The surface this nanobody covers on bL17, a protein of the bacterial large ribosomal subunit, combines helices, strands and loops, mixing greasy patches with charged side chains. Every structure and every effect on binding described here comes from computation rather than a laboratory test.

Target: MKNRKLGRDSAHRKALLRNLSTSLIVHGRIETTEKKAMELRSVADKLVTLAKRGDLHARREAAKIVFNVVADEKTGQTALQKLFDEVGPKYADRNGGYTRVIKTEMRRGDAAPMAIIEFV

Starting nanobody: QVQLQESGGGLVQAGGSLRLSCAASGSISGWIALTWYRQAPGKQREWVATMFSSGRTYYASSVEGRFTLSRDNAKNTVYLQMNSLKPEDTAVYYCNLLTDDRQYWGQGTQVTVSS

Backbone model:
């Protein structure tokens, strides 16, 4: 159970994960720290599961996570629409494991372990 | 604490070029990605282009081939070179920086492309 007493750092981390998950939908792959990539994996699995359901409740739940941004100017397609119209159907015959995490080199300066997360 | 400053916006005729800059000041704990968004009056904010800390870049289909991201690490600045500008590119352009612990937004710079 989440407790609001976790404060500003928890809110900032949640906002980061929202931005990263939205970027993953838009780009199909992103780069981040290994730790964030592992956290993002579970968020992405939830989003794809919702997208495979496709009903109104699933769209409302996904909208709490996916940032309100237009991903394709020509059609006006938002990131949420891309999730439900493209990503969900792509994985209709797959049960879980919708992303992979590929470790990359450490970030210079602080030696943070980095990774790519992408849709399979 | 990081502050972002966009610059390079202005008025240009269709077919022209502009180079936007997003300069970061302050201590950056570890940047992950720098993204340009734009918003025209009465429209939703839209994604334009993203550069990850590795240098890998991604572009919206509407700007791919016309816009190019580049980075000057010494100046802690990311540039958006915008060529072959169209009236549809008219918007306020914002940069967003994702770091290990939070995100930052600039104040925006106006780009106006006249026909």
């Amino acid at each position: 159970m989440k407790n609001r007493k976790l404060g500003r750092d928890s809110a900032h981390r949640k906002a980061l994960l929202r931005n990263l998950s939205t970027s993953l939908i838009v780009h199909g792959r992103i780069e981040t720290t290994e730790k964030k990539a592992m956290e993002l994996r579970s968020v992405a699995d939830k989003l794809v599961t919702l997208a495979k359901r496709g009903d109104l409740h699933a769209r409302r739940e996904a909208a709490k996570i996916v940032f309100n941004v237009v991903a394709d100017e020509k059609t006006g397609q938002t990131a949420l629409q891309k999730l439900f119209d493209e990503v969900g159907p792509k994985y209709a015959d797959r049960n879980g494991g919708y992303t992979r995490v590929i470790k990359t080199e450490m970030r210079r300066g602080d030696a943070a372990p980095m990774a790519i997360i992408e849709f399979v | 604490q990081v502050q972002l400053q966009e610059s390079g916006g202005g008025l240009v005729q269709a077919g022209g070029s502009l180079r936007l800059s997003c300069a970061a000041s302050g201590s950056i704990s570890g940047w992950i990605a720098l993204t340009w968004y734009r918003q025209a009056p009465g429209k939703q904010r839209e994604w334009v282009a993203t550069m990850f800390s590795s240098g890998r870049t991604y572009y919206a289909s509407s700007v791919e081939g016309r816009f190019t991201l580049s980075r000057d690490n010494a100046k802690n600045t990311v540039y958006l070179q915008m060529n072959s500008l169209k009236p549809e590119d008219t918007a306020v352009y914002y940069c967003n920086l994702l770091t290990d612990d939070r995100q930052y937004w600039g104040q925006g710079t106006q780009v106006t492309v006249s026909s």

Numbering runs sequentially along each chain, without an antibody scheme. The binder's CDR1 loop lies near the target's Thr32, Lys36 and Arg107, CDR2 covers His27 through Glu31, and CDR3 meets the helix bearing Leu16, Asn19 and Leu20. Each step swaps binder residues in the reference, the best design so far.

Would you rate glycine 30 to serine as positive, negative or null for affinity? Strongly negative, the prediction says. This CDR1 glycine only grazes the target's Arg107, yet with serine no reliable pose emerges. So faint a contact does not explain the loss.

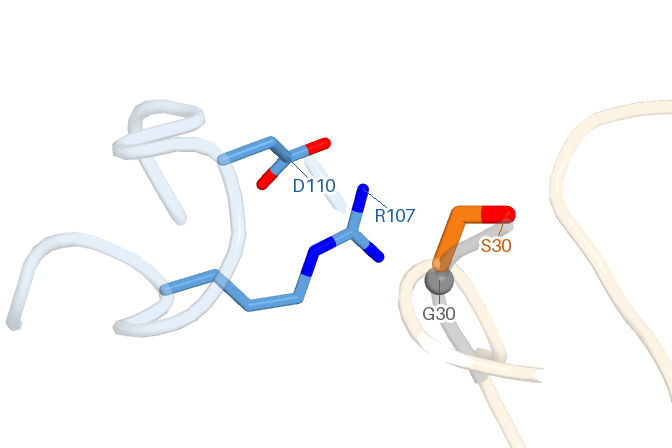
Glycine 30 to serine near Arg107 and Asp110, with the old side chain gray, the new one orange and target residues blue. Here and below, any dashes link polar atoms that lie close in one sampled model; a bond that most other predictions lack is treated as absent in the text.

Is the interaction likely to be reinforced by isoleucine 32 to tyrosine, threonine 50 to leucine, threonine 99 to arginine and arginine 102 to tyrosine? No, it is predicted to be badly undermined. The binder's Ile32 rests against the target's Thr32 and Lys36, and its Thr50 hydrogen-bonds to the target's His27, which leucine's side chain cannot do. The variant's placement is uncertain, and no single swap can be blamed.

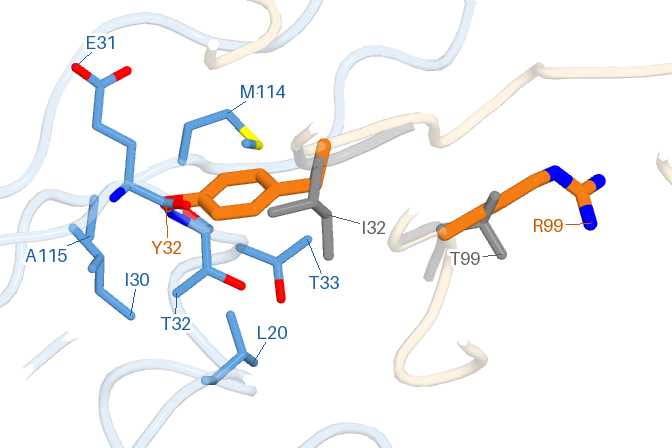
Isoleucine 32 to tyrosine and threonine 99 to arginine, overlaid on the reference pose near target Leu20 and Thr32.

A basic question: what does glycine 30 to asparagine do to affinity? It sharply reduces predicted affinity. As with serine, a light touch on the target's Arg107 gives way to an unsettled pose, for reasons the contacts do not reveal.

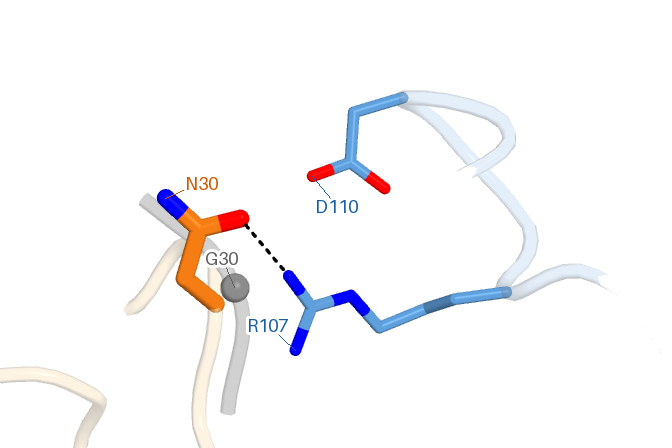
Glycine 30 to asparagine near target Arg107 and Asp110.

Does arginine 56 to asparagine make this a better binder? No, a worse one, as modelled. The CDR2 arginine lies against the target's Glu31 and forms a salt bridge with it, despite the like charge of nearby Arg29. Short, neutral asparagine cannot supply that bridge, which may be why no dependable pose remains.

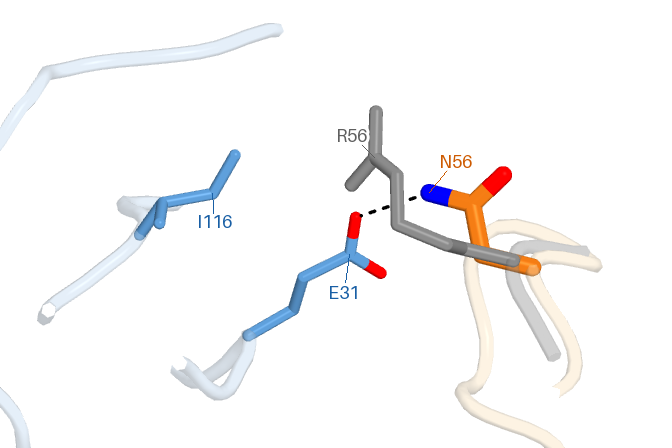
Arginine 56 to asparagine near target Glu31 and Ile116.

Does the arginine 56 to threonine variant bind less well than the reference? Yes, far less well in the prediction. Threonine also lacks the reach and charge to pair with the target's Glu31, and the pose is again uncertain.

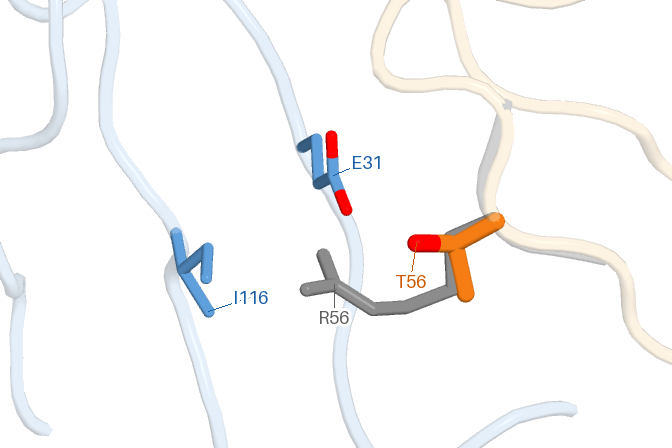
Arginine 56 to threonine, overlaid on the reference pose near target Glu31 and Ile116.

How would you rate phenylalanine 52 to leucine, serine 54 to phenylalanine, tyrosine 58 to leucine and aspartate 101 to serine together? Very negative, most likely, for computed affinity. The group removes two binder rings that lie on the target's His27 and a hydroxyl bonded to its Glu31. Any of these losses could contribute to the lack of a convincing pose.

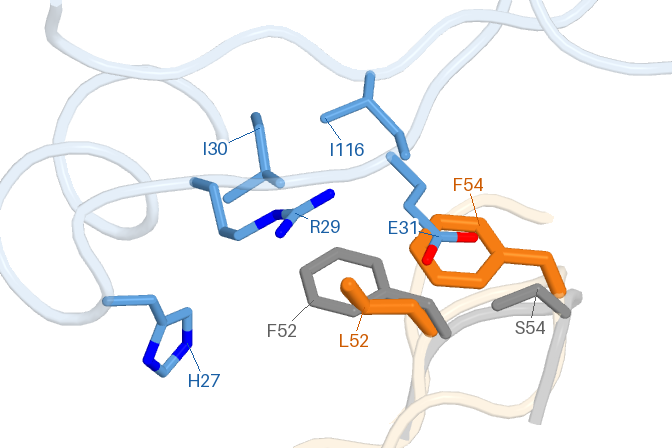
Serine 54 to phenylalanine and phenylalanine 52 to leucine, overlaid on the reference pose near target His27 and Glu31.

Is the interaction likely to be reinforced by isoleucine 32 to aspartate? Yes, the prediction is plainly better. Isoleucine merely leans on the target's Thr32 and Lys36. Aspartate stays against Thr32, hydrogen-bonds to it, and forms salt bridges with both Lys36 and Arg107. The binder's Asp100 also trades a backbone bond to Lys36 for a salt bridge. An acid seems to suit this positive patch, and the variant becomes the reference.

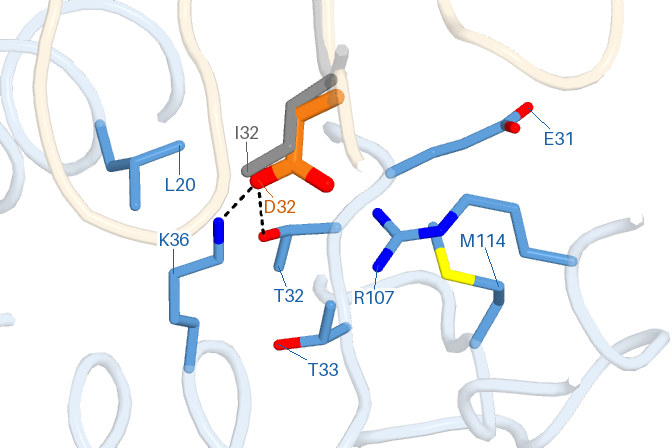
Isoleucine 32 to aspartate among target Thr32, Lys36 and Arg107.

What do glycine 30 to proline, serine 54 to glutamine, leucine 98 to isoleucine and glutamine 103 to valine do to affinity? They raise predicted affinity greatly. Proline settles against the target's Arg107, while glutamine gives up serine's hydrogen bond to Glu31. In CDR3, isoleucine keeps contact with the target's Asn19 and Leu20 but leaves Leu16. Valine now covers Leu16 and Asn19, replacing a hydrogen bond to the latter. Nonpolar packing may outweigh the lost bonds, though no swap is isolated. All four enter the reference.

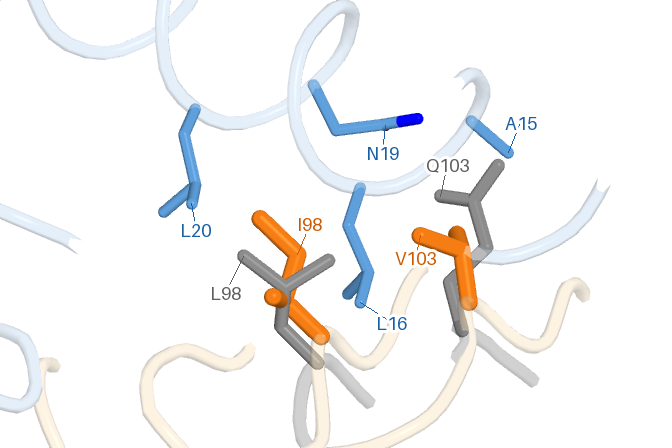
Leucine 98 to isoleucine and glutamine 103 to valine beside target Leu16, Asn19 and Leu20.

Do aspartate 32 to threonine, tyrosine 58 to glutamate, aspartate 101 to alanine and valine 103 to histidine make a better binder? No, a much worse one is predicted, with no clear pose. Losing the salt bridges to the target's Lys36 and Arg107 is a plausible cause, but the side chains covering its His27 and Leu16 change too.

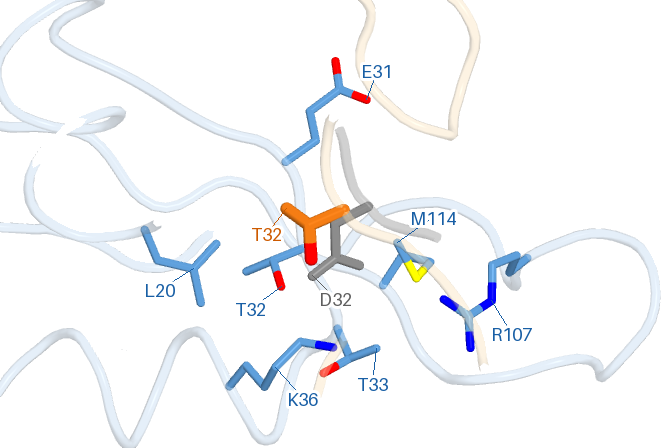
Aspartate 32 to threonine, overlaid on the reference pose near target Lys36 and Arg107.

Does a variant with proline 30 to valine, arginine 56 to lysine, tyrosine 58 to isoleucine and valine 103 to leucine bind less well? Yes, far less well, as computed. The binder sits differently: lysine meets the target's His27 instead of Glu31, isoleucine moves to Thr22 and Val69, and leucine to His12. Even fairly conservative swaps, combined, can shift an interface.

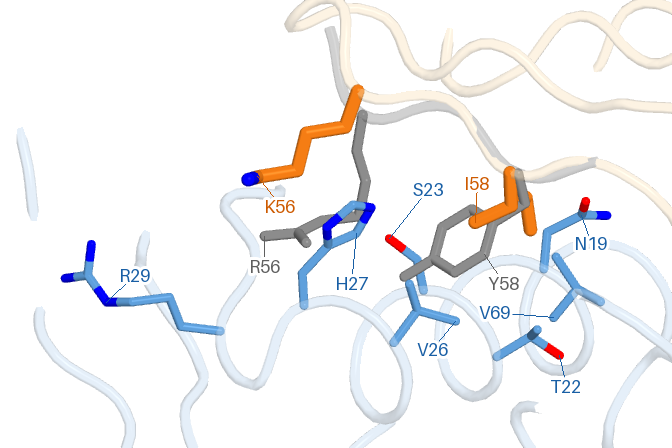
Tyrosine 58 to isoleucine and arginine 56 to lysine near target Thr22, His27 and Val69, with the reference overlaid on the variant's pose.

Is phenylalanine 52 to leucine, alone, positive, negative or null? Negative for predicted affinity. Leucine still touches the target's Ile30 and Glu31 but loses His27, and the binder's Arg56 loses its bridge to Glu31. The broad ring apparently both spans this surface and helps position the arginine.

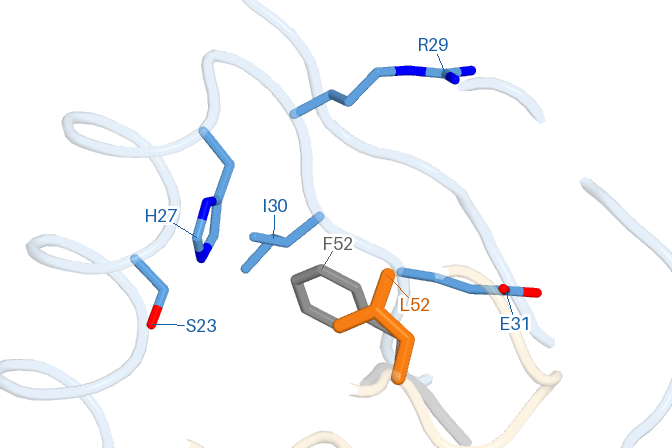
Phenylalanine 52 to leucine beside target His27, Ile30 and Glu31.

Is the interaction likely to be reinforced by proline 30 to glutamate, aspartate 32 to valine, arginine 56 to tyrosine and aspartate 101 to valine? No, it is expected to be severely weakened. The charges at binder positions 32 and 56 vanish together, perhaps explaining why the variant cannot be placed reliably.

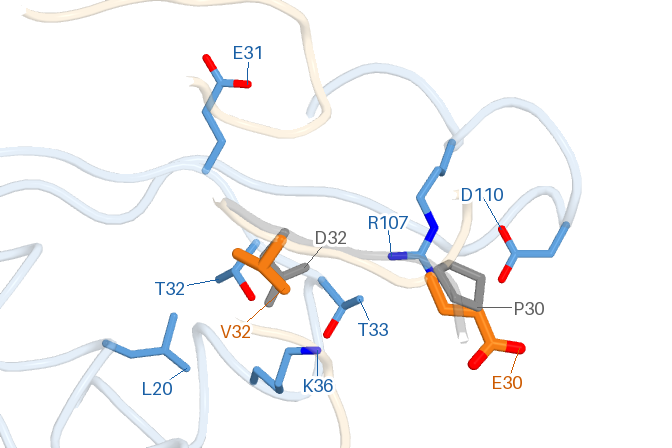
Aspartate 32 to valine and proline 30 to glutamate, overlaid on the reference pose near target Lys36 and Arg107.

What does tyrosine 58 to histidine do to affinity? It leaves predicted affinity about where it is. Histidine preserves the contact with the target's His27 and adds a hydrogen bond, suggesting that either ring serves. The reference keeps tyrosine.

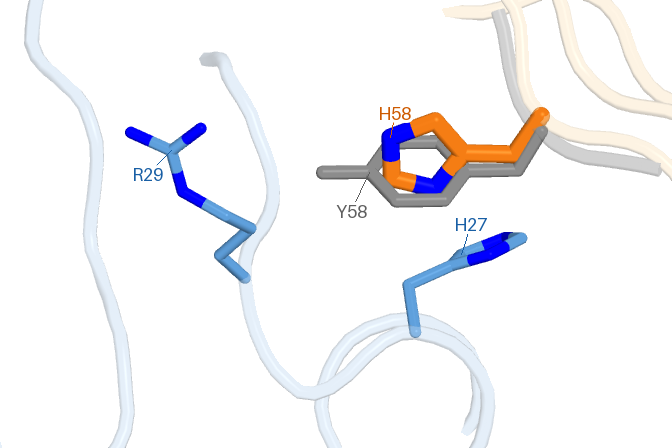
Tyrosine 58 to histidine beside target His27 and Arg29.

Does serine 53 to asparagine make a better binder? No, it is predicted to be much the same. Serine skims the target's Arg107 and Met114. Asparagine presses closer to Arg107, but the binder's framework Tyr37 loses contact with the target's Phe67. Serine stays.

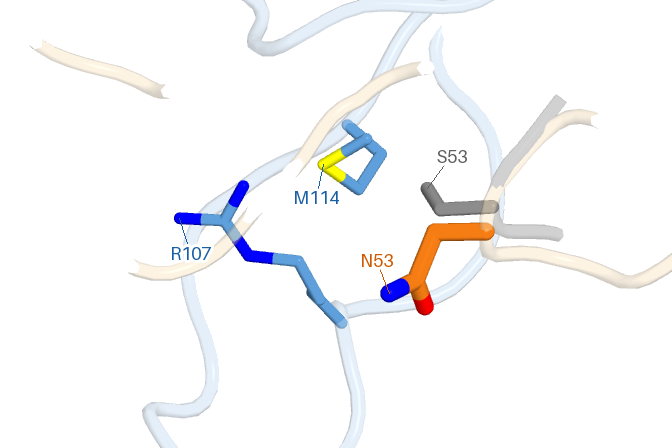
Serine 53 to asparagine near target Arg107 and Met114.

Does the aspartate 100 to asparagine variant bind less well? No, about as well, in the model. Salt bridges to the target's Lys36 and Arg107 give way to hydrogen bonds with Lys36, and a like-charge clash with its Asp110 disappears. These changes may cancel, and the reference is unchanged.

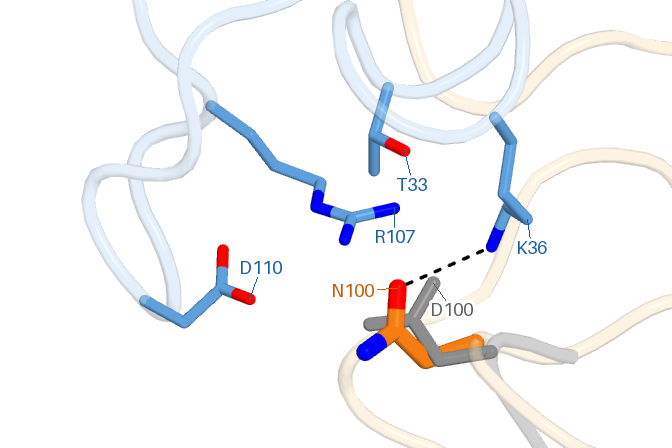
Aspartate 100 to asparagine among target Lys36, Arg107 and Asp110.

How would you rate aspartate 32 to isoleucine, phenylalanine 52 to leucine, glutamine 54 to serine and valine 103 to glutamate? Heavily negative, by prediction, with no trustworthy pose. The first two swaps each go against a preference already seen in isolation, and the last puts a charge where valine meets the target's greasy Leu16.

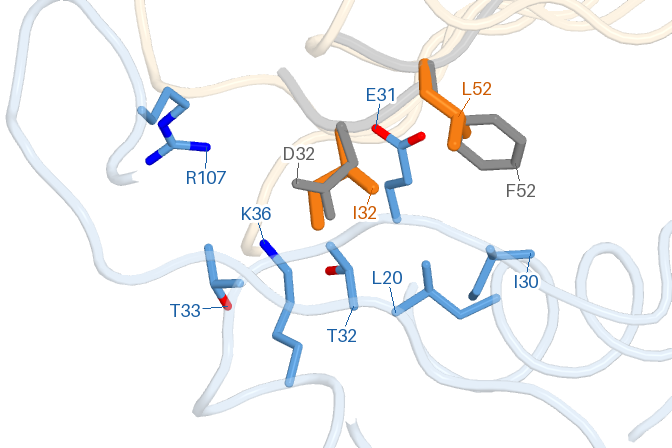
Aspartate 32 to isoleucine and phenylalanine 52 to leucine, overlaid on the reference pose near target Ile30, Lys36 and Arg107.

Is the interaction likely to be reinforced by aspartate 100 to tyrosine? No, it is predicted to suffer greatly. Both salt bridges go, leaving only a backbone hydrogen bond to the target's Lys36. Since neutral asparagine is tolerated, bulk or the missing side-chain bond is a likelier cause than lost charge.

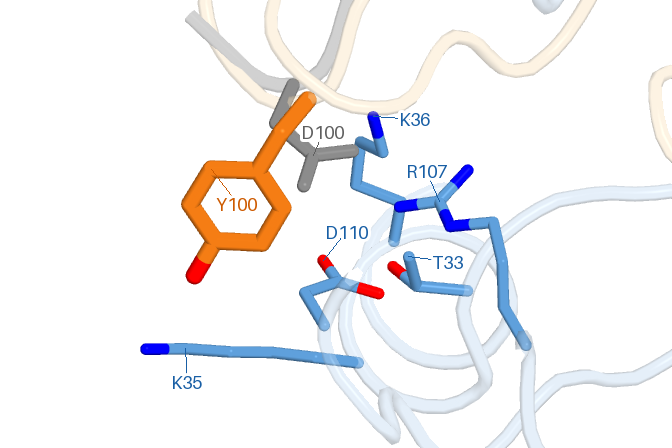
Aspartate 100 to tyrosine near target Lys36, Arg107 and Asp110.

What do aspartate 32 to tryptophan, arginine 56 to valine, tyrosine 58 to isoleucine and aspartate 101 to asparagine do to affinity? They cut predicted affinity steeply. The target's Lys36 and Arg107 lose a charged partner, as does Glu31, and His27 loses a ring. With the pose uncertain, the blame cannot be divided.

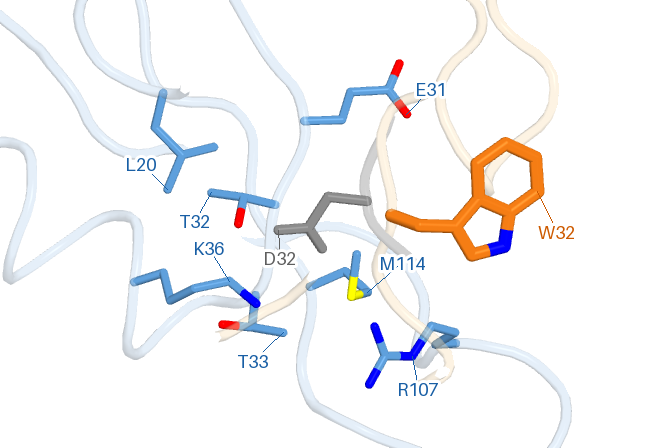
Aspartate 32 to tryptophan, overlaid on the reference pose near target Thr32, Lys36 and Arg107.

The best design overall carries Pro30, Asp32, Gln54, Ile98 and Val103. It is predicted to bind far better than the start, with a confidently modelled interface.

Final nanobody: QVQLQESGGGLVQAGGSLRLSCAASGSISPWDALTWYRQAPGKQREWVATMFSQGRTYYASSVEGRFTLSRDNAKNTVYLQMNSLKPEDTAVYYCNLITDDRVYWGQGTQVTVSS

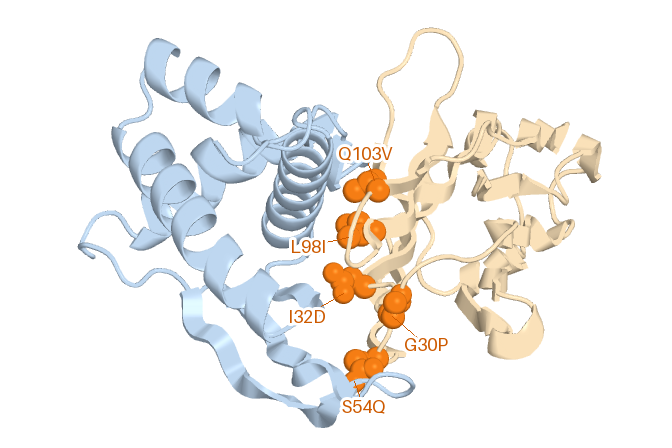
The final complex, with the target pale blue, the binder pale orange and side chains that differ from the start as orange spheres.

What does this target want? The predictions favor an acid at binder position 32, facing the target's Lys36 and Arg107, and a compact polar residue, aspartate or asparagine, at 100. In CDR2 they favor arginine at 56 to pair with the target's Glu31, and rings over its His27: phenylalanine at 52, tyrosine or histidine at 58. Branched nonpolar side chains at 98 and 103 against the target's helix, with proline at 30, are supported only as part of a group. The binder's framework Arg45 and Trp47 keep backbone bonds to the target's Val70, though no step tests them. The predictions argue against serine or asparagine at 30, leucine at 52, short neutral residues at 56 and tyrosine at 100.